The starting design was a nanobody of 119 residues, set against an Activator of Hsp90 ATPase homologue 1/2-like C-terminal domain-containing protein from Nitrososphaeraceae. All structures here were computer models, and every binding outcome was a prediction drawn from them, not a measurement.

Target sequence: MIDKDYDIIKKDIVINASVDKVFSALIDPEQLTQWFPNVATIEPRVGGKIFFRFSKEVTKEKKAHDVIGTIINIIPNKELSHTWNFTTKPDYSKETIVTWRLDQIDKDKTKLTLVHSGFTNADRLQYDEHNEGWDWYVKRLENFVETDVNGSNE

Starting nanobody: QVQLVESGGGLVQAGGSLRLSCGASGTSVDPNLMGWYRQASGKQRELVASITYFGKTNYADSVKGRFTISRDNAKNTVYLQMNSLKPEDTAVYYCKAVFRSGFVKTDYWGQGTQVTVSS

The predicted pose of the binder on its target:
């Protein structure tokens, strides 16, 4: 039987920063709010909870959009995997998973792979919005870690 | 609420130039994309030019080499420099801004500014 792999979002980029800088940007709430949600909390352990809030200022109804998740796996400087429940969109799937993988290319160069999986055929709008939105946020992450001279790797 | 304020339209002779501007106000959120569309009388609204927050541009073939889009992210303002104007460029020009709240897009449109190019 053919694998239904067509519901996976995958983004690959090379970031001119060390793996520890890139990984820190994925788990530190003060850094997360520079490139991703407006409000972030994260418990960085397996079973830890994630809460992200995105701005209400630009929605027609002045409503924020919230994501909750649970960390499935966390390997420092290498992997973060968590569930993804977009709670303000009740028609969206509650079972999708986001996986961030980091591969060190050299001291100051990291390959980041983002995989967002678990979409079904009924999730086409969610898939399309996330596929486009991940391009935006992955580019913001790249820009943040490459230009963040305030972040010290001492 | 987000508002788009357009300026710079008017009447100009063929071969002339105009500069349109459009500022987004009512939010501190950076729009992902800003751009210009136009609608000539009796025709469908069409893309003229767009620019992303990171500076990637897209132009309609009919304006390449004559029009330049640029963006000031600090002001959330987009500009359209229109050179070598032709009567065919006569239209109402609309500013568009695209925002995201999380992964949900919301489009905002300006009221439009008339550009008239006389021969």
């Amino acid at each position: 039987m053919i694998d239904k792999d067509y519901d996976i979002i995958k983004k690959d980029i090379v970031i001119n920063a060390s793996v520890d800088k890139v990984f820190s940007a994925l788990i530190d709430p003060e850094q997360l709010t520079q490139w991703f949600p407006n409000v972030a909390t994260i418990e960085p352990r397996v079973g830890g909870k994630i809460f992200f809030r995105f701005s209400k200022e630009v929605t027609k109804e002045k409503k924020a959009h919230d994501v909750i998740g649970t960390i499935i796996n966390i390997i420092p400087n290498k992997e973060l995997s968590h569930t993804w429940n977009f709670t303000t969109k009740p028609d969206y799937s509650k079972e999708t998973i986001v996986t961030w993988r980091l591969d060190q290319i050299d001291k100051d160069k990291t390959k980041l792979t983002l995989v967002h999986s678990g979409f079904t055929n009924a999730d086409r709008l969610q898939y399309d919005e996330h596929n486009e939105g991940w391009d935006w946020y992955v580019k913001r992450l790249e820009n943040f870690v490459e230009t963040d001279v305030n972040g010290s790797n001492e | 609420q987000v508002q788009l304020v357009e300026s710079g339209g008017g009447l100009v002779q063929a071969g002339g130039s105009l500069r349109l501007s459009c500022g987004a106000s009512g939010t501190s959120v950076d729009p992902n994309l800003m751009g210009w569309y136009r609608q000539a009388s009796g025709k469908q609204r069409e893309l003229v030019a767009s620019i992303t927050y990171f500076g990637k541009t897209n132009y309609a073939d009919s304006v390449k080499g004559r029009f330049t889009i640029s963006r000031d992210n600090a002001k959330n303002t987009v500009y359209l420099q229109m050179n070598s104007l032709k009567p065919e460029d006569t239209a109402v020009y609309y500013c568009k801004a695209v925002f995201r709240s999380g992964f949900v897009k919301t489009d905002y449109w300006g009221q439009g500014t008339q550009v008239t190019v006389s021969s």

Residues were numbered sequentially along each chain, without an antibody numbering scheme. The nanobody's CDR3 lay along the target's helical stretch from E129 to N143, with binder F103 nestled among target F36, W84, F86, W134 and Y137. In CDR2, Y53 and F54 rested on target W136. CDR1 and both ends of CDR3 met a target loop running from S55 to K62. Each mutant was compared with the reference, the best design up to that point.

The first mutant, R100W with Y108H in CDR3, was predicted to bind better and became the reference. R100 had formed a salt bridge with target E132. Tryptophan gave that up but still lay against E132, G133 and W136, where a broad ring may suit the flat patch left by a glycine. H108 kept the tyrosine's hydrogen bond to the backbone of target V58. Neither mutation was tested alone.

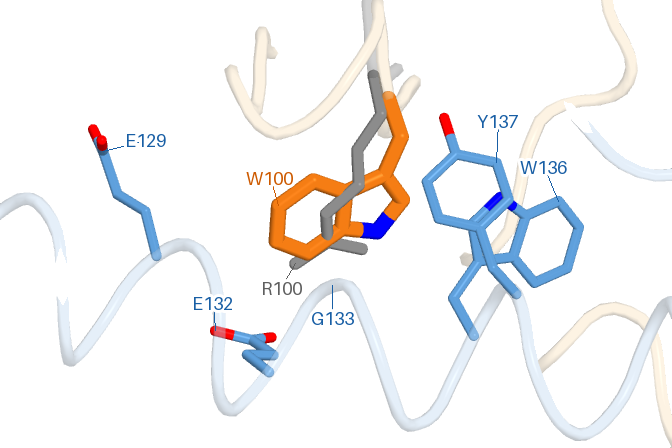
R100W is shown with the old side chain in gray, the new one in orange, and target residues including E132, G133 and W136 in blue. Throughout, dashed lines are the polar contacts of just the one model drawn; the text counts only contacts that most of the models share.

F54W in CDR2 with G102N in CDR3 was predicted to be severely damaging. Binder F54 had touched target W136, K139, R140 and N143, and G102 had made a backbone hydrogen bond to target Y137. The mutant could not be placed reliably, so no new contacts could be read. Both mutations added bulk, and either might have caused crowding.

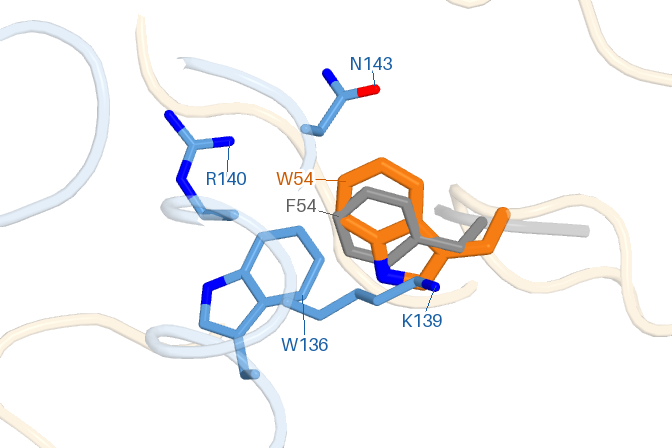
F54W is shown with target W136, K139, R140 and N143.

The CDR3 pair F99R and T106V was predicted to bind far worse. R99 still reached target V58, but valine only grazed the loop and lost the threonine's hydrogen bond to the V58 backbone. Binder V2 and T27 also let go of V58, and S28 lost its backbone bond to target E57, suggesting a general loosening around this loop.

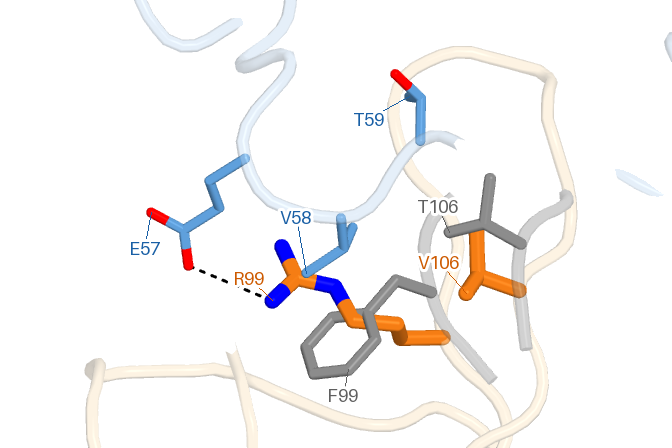
T106V and F99R are shown with target E57, V58 and T59.

N32A in CDR1 with F103M in CDR3 was predicted to be advantageous, and both were carried forward. Alanine stayed against target W136. Methionine gave up target F36 and F86 while keeping W84, H130, G133, W134 and Y137, and binder S101 gained hydrogen bonds to target H65. A flexible hydrophobic chain may have let CDR3 settle more comfortably, although N32A could also have contributed.

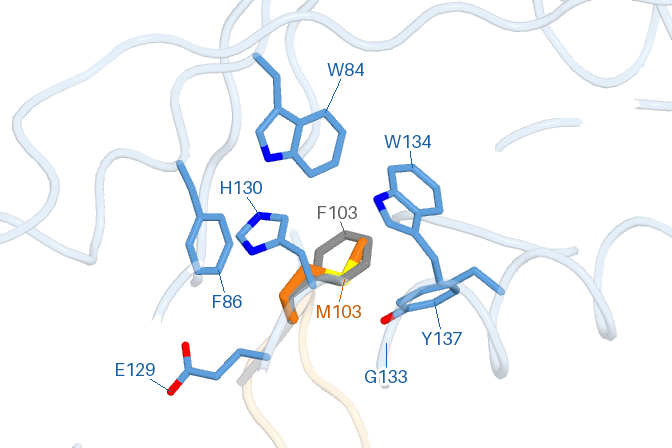
F103M is shown with target residues including W84, F86, W134 and Y137.

A32S with H108Y was predicted to be tolerated, with essentially no change, and the reference stood. Serine touched target W136 as alanine had. Tyrosine kept the bond to the target's V58 backbone and also leaned on that residue. Both positions seemed to allow some latitude.

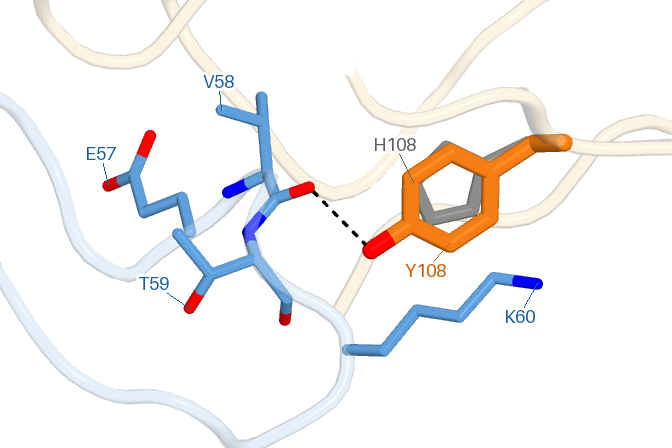
H108Y is shown with target E57, V58, T59 and K60.

For F54L with G102A, the prediction was much worse binding. Leucine retained only target K139, losing W136, R140 and N143, probably because it lacked the ring's reach. A102 kept the backbone bond to target Y137 and met the target's own F54 and F86, although these contacts could have reflected crowding rather than fit.

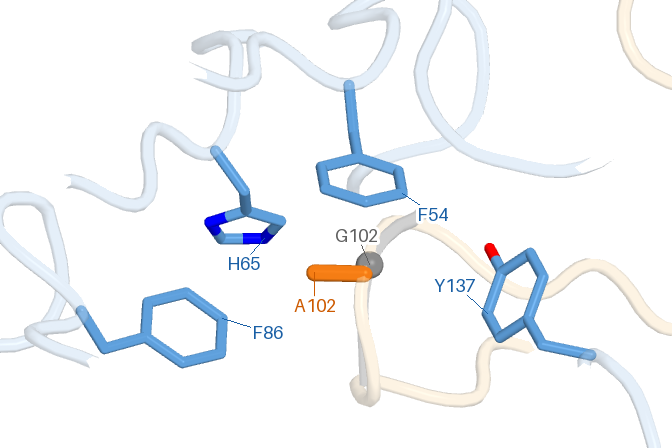
G102A is shown with target F54, H65, F86 and Y137.

D30S in CDR1 with F99W was predicted to bind worse. In the reference, D30 formed a salt bridge with target R140, which neutral serine could not replace. W99 remained on target V58, but binder V29 lost that contact and S101 lost its bonds to target H65. A new salt bridge between binder D107 and target K60 apparently did not compensate.

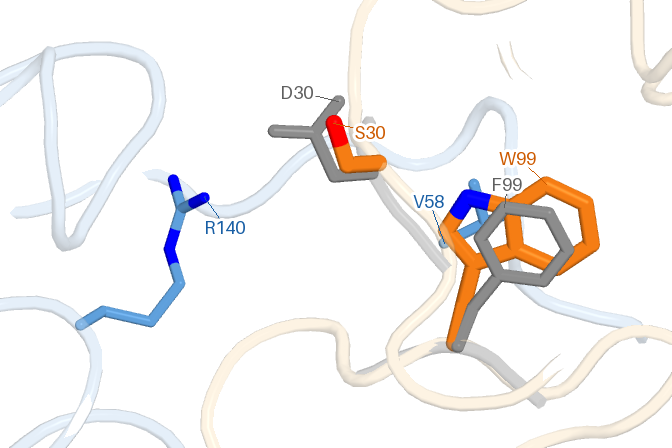
D30S and F99W are shown with target V58 and R140.

Combining V29I in CDR1 with F54L was predicted to be highly damaging. V29 had rested on target V58, and binder F54 on the helix around W136, so both sides of the interface were altered. The model gave no dependable arrangement from which to separate the effects.

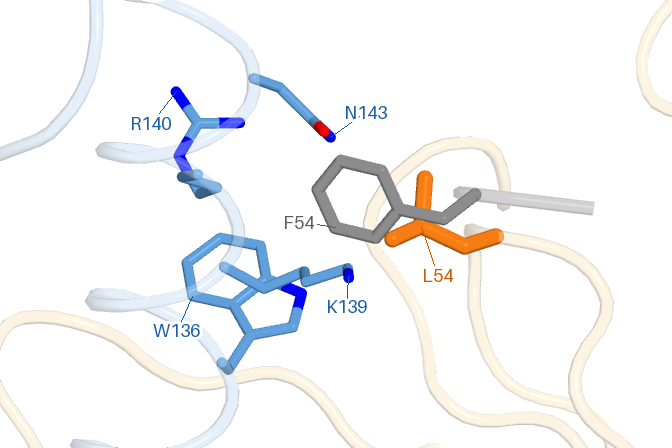
F54L is shown with target W136, K139, R140 and N143.

The mutant carrying D30Y and, in CDR3, S101I was predicted to bind far worse. Tyrosine merely brushed target W136 and R140, and the salt bridge was gone. Isoleucine lay against target F54 and H65 but lost the serine's hydrogen bonds to H65 and the S55 backbone. Nonpolar contact seemed a poor exchange for these polar pairings.

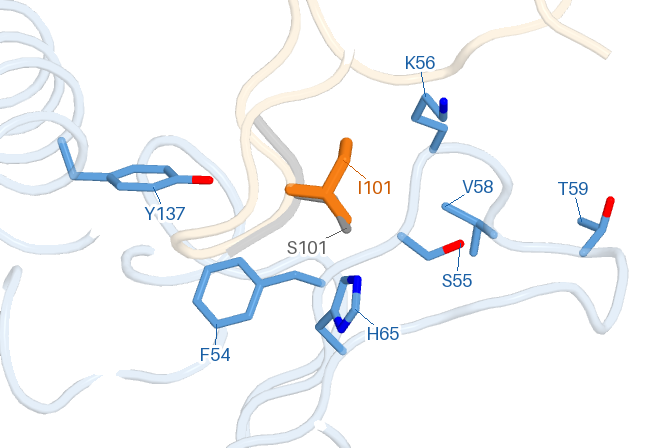
S101I is shown with target residues including F54, S55 and H65.

S28T in CDR1 with T106Y was predicted to be advantageous, and this mutant became the reference. T28 kept the backbone bond to target E57 and added another hydrogen bond to it. T106 had bonded to the target's V58 backbone, whereas tyrosine stretched along V58, T59, K60 and E61 and hydrogen-bonded to E61 and H65. Binder S101 lost its own bonds to H65. A long ring with a polar tip plausibly suited this loop, though the credit could not be divided.

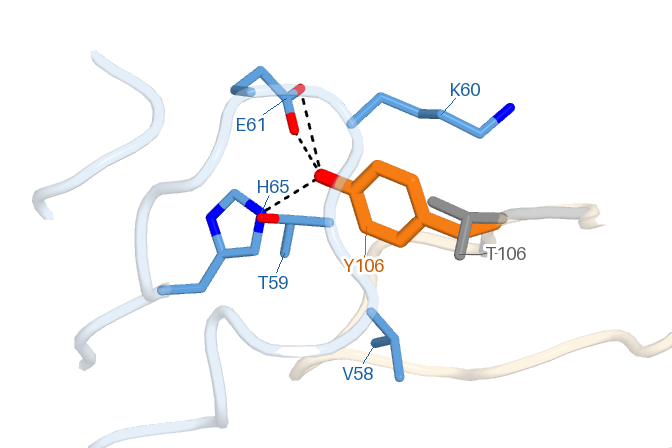
T106Y is shown with target V58, T59, K60, E61 and H65.

Worse binding was predicted for V29F with W100F. F29 extended beyond target V58 to N38, S55 and E57, while F100 kept the tryptophan's partners and gained a backbone bond to target Y137. The contacts did not explain the decline.

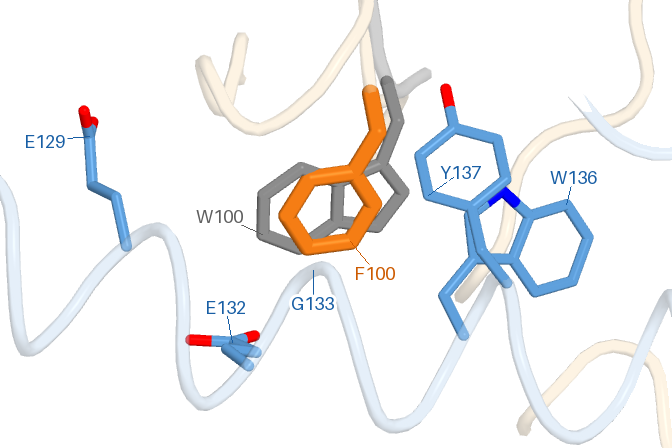
W100F is shown with target residues including E132, G133, W136 and Y137.

V29I with K105R in CDR3 was predicted to be strongly damaging. V29 had touched target V58, and K105 had formed a salt bridge with target E132. Although both mutations were chemically conservative, the position of the bound nanobody became too uncertain to interpret.

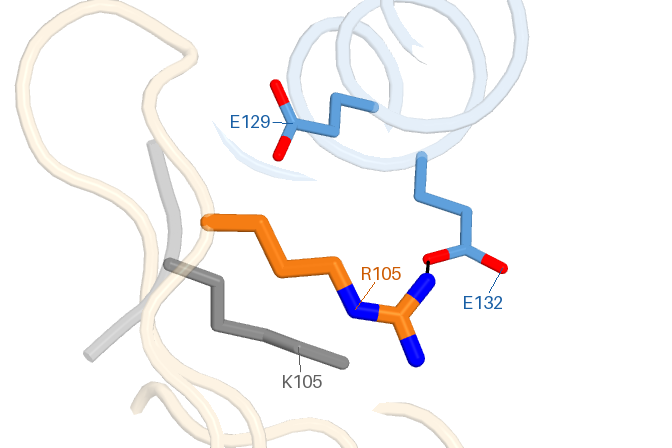
K105R is shown with target E129 and E132.

Y53L with W100L, which replaced two aromatic rings, was predicted to bind much worse. L53 still met target W136. L100 kept target W136 and Y137 but lost E132 and G133, suggesting that leucine covered too little of the helix.

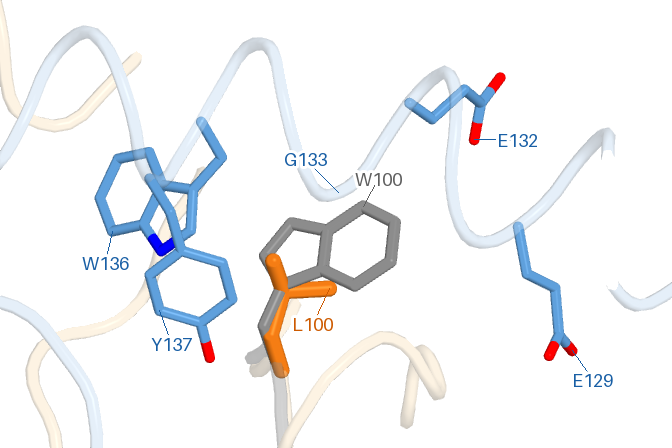
W100L is shown with target residues including E132, G133, W136 and Y137.

The pair M103F and Y106S was predicted to be damaging. Phenylalanine regained target F36, F86 and E129, but serine traded the tyrosine's broad hold on the loop for a bond to the V58 backbone. Binder W100 also lost target Y137, and V104 lost target F86 and K89. Wider contact at position 103 was not enough in this combination.

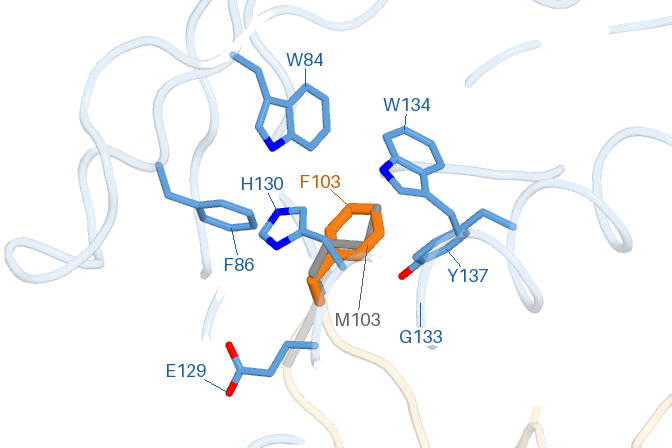
M103F is shown with target residues including W84, F86, W134 and Y137.

With W100L and Y106M together, binding was predicted to be far worse. Leucine touched only target W136. Methionine reached target V58 and T59 but lost K60 and the hydrogen bonds to E61 and H65, and binder D107 lost its backbone bond to K60. Hydrophobic character alone seemed insufficient to replace the rings.

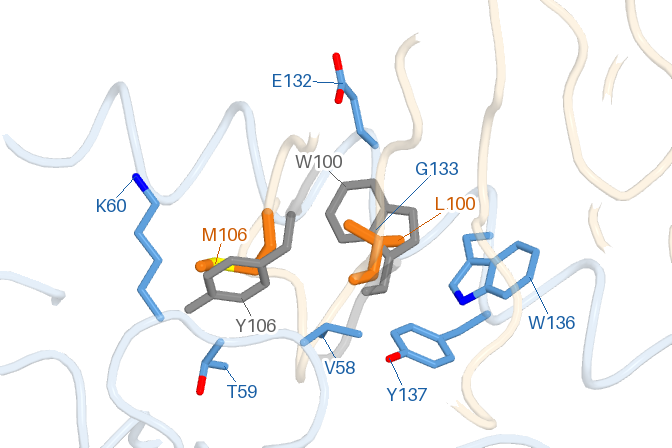
Y106M and W100L are shown with target residues including V58, T59, E132 and W136.

V29I with Y106E was predicted to be severely damaging. Both original residues had touched target V58, and the mutant yielded no trustworthy model. Glutamate might have been repelled by target E61. However, every mutant containing V29I had lost a reliable placement, which cast suspicion on that mutation too.

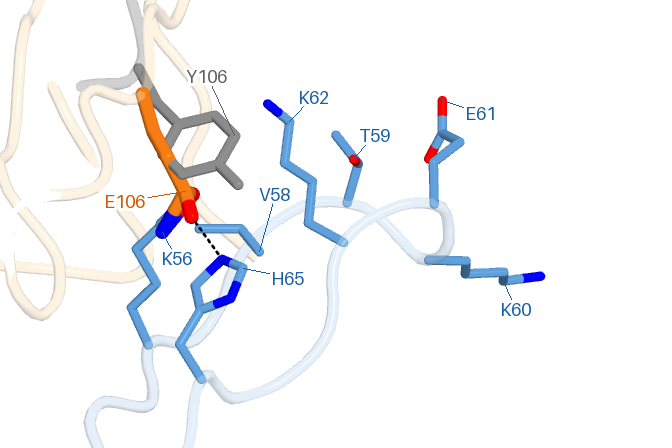
Y106E is shown with target loop residues including V58, K60 and E61, and with H65.

Y106W with H108R was predicted to bind worse. Tryptophan, lacking the hydroxyl, kept only target V58 and lost the bonds to E61 and H65. R108 preserved the bond to the V58 backbone but lost the histidine's contact with target K60, perhaps through charge repulsion.

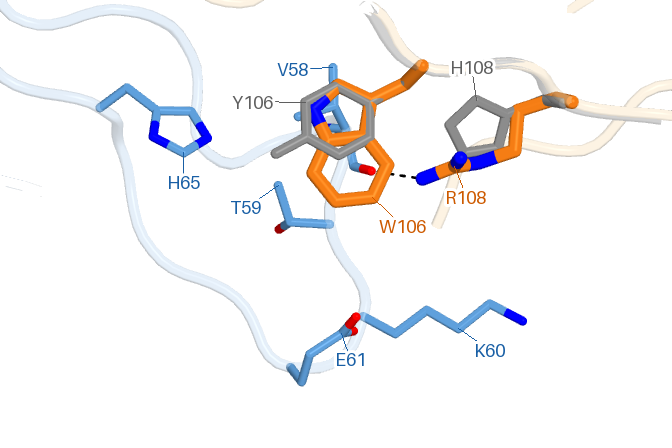
Y106W and H108R are shown with target V58, T59, K60, E61 and H65.

The best design overall was therefore the reference established by S28T and T106Y, which also carried N32A, R100W, F103M and Y108H. It had a confidently modeled interface and was predicted to bind far better than the start.

Final nanobody: QVQLVESGGGLVQAGGSLRLSCGASGTTVDPALMGWYRQASGKQRELVASITYFGKTNYADSVKGRFTISRDNAKNTVYLQMNSLKPEDTAVYYCKAVFWSGMVKYDHWGQGTQVTVSS

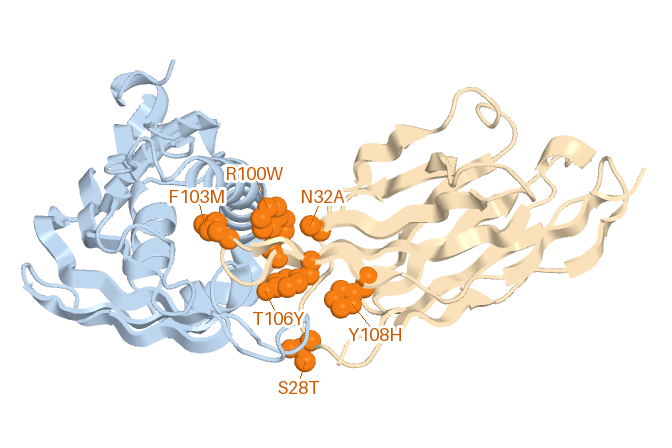
The whole final complex is shown with the target in pale blue, the binder in pale orange, and side chains differing from the start as orange spheres.

Because mutations came in pairs, preferences at single positions remained inferences. Along the target helix, the predictions favored broad rings: tryptophan at binder position 100 over target G133 and W136, phenylalanine at 54 beside W136 and R140, and tyrosine at 53. They also favored methionine at 103 in the aromatic pocket, glycine at 102, and the charge pairs of binder D30 with target R140 and binder K105 with target E132.

At the target loop, they favored tyrosine at binder position 106 to reach E61 and H65, small hydroxyl-bearing residues at 28 and 101, and V29 and F99 against target V58. Alanine or serine served at 32, and histidine or tyrosine at 108. The changes to avoid, on these predictions, were leucine in place of the helix-facing rings, larger residues at 29 or 102, and loss of the charge at 30 or the tyrosine at 106.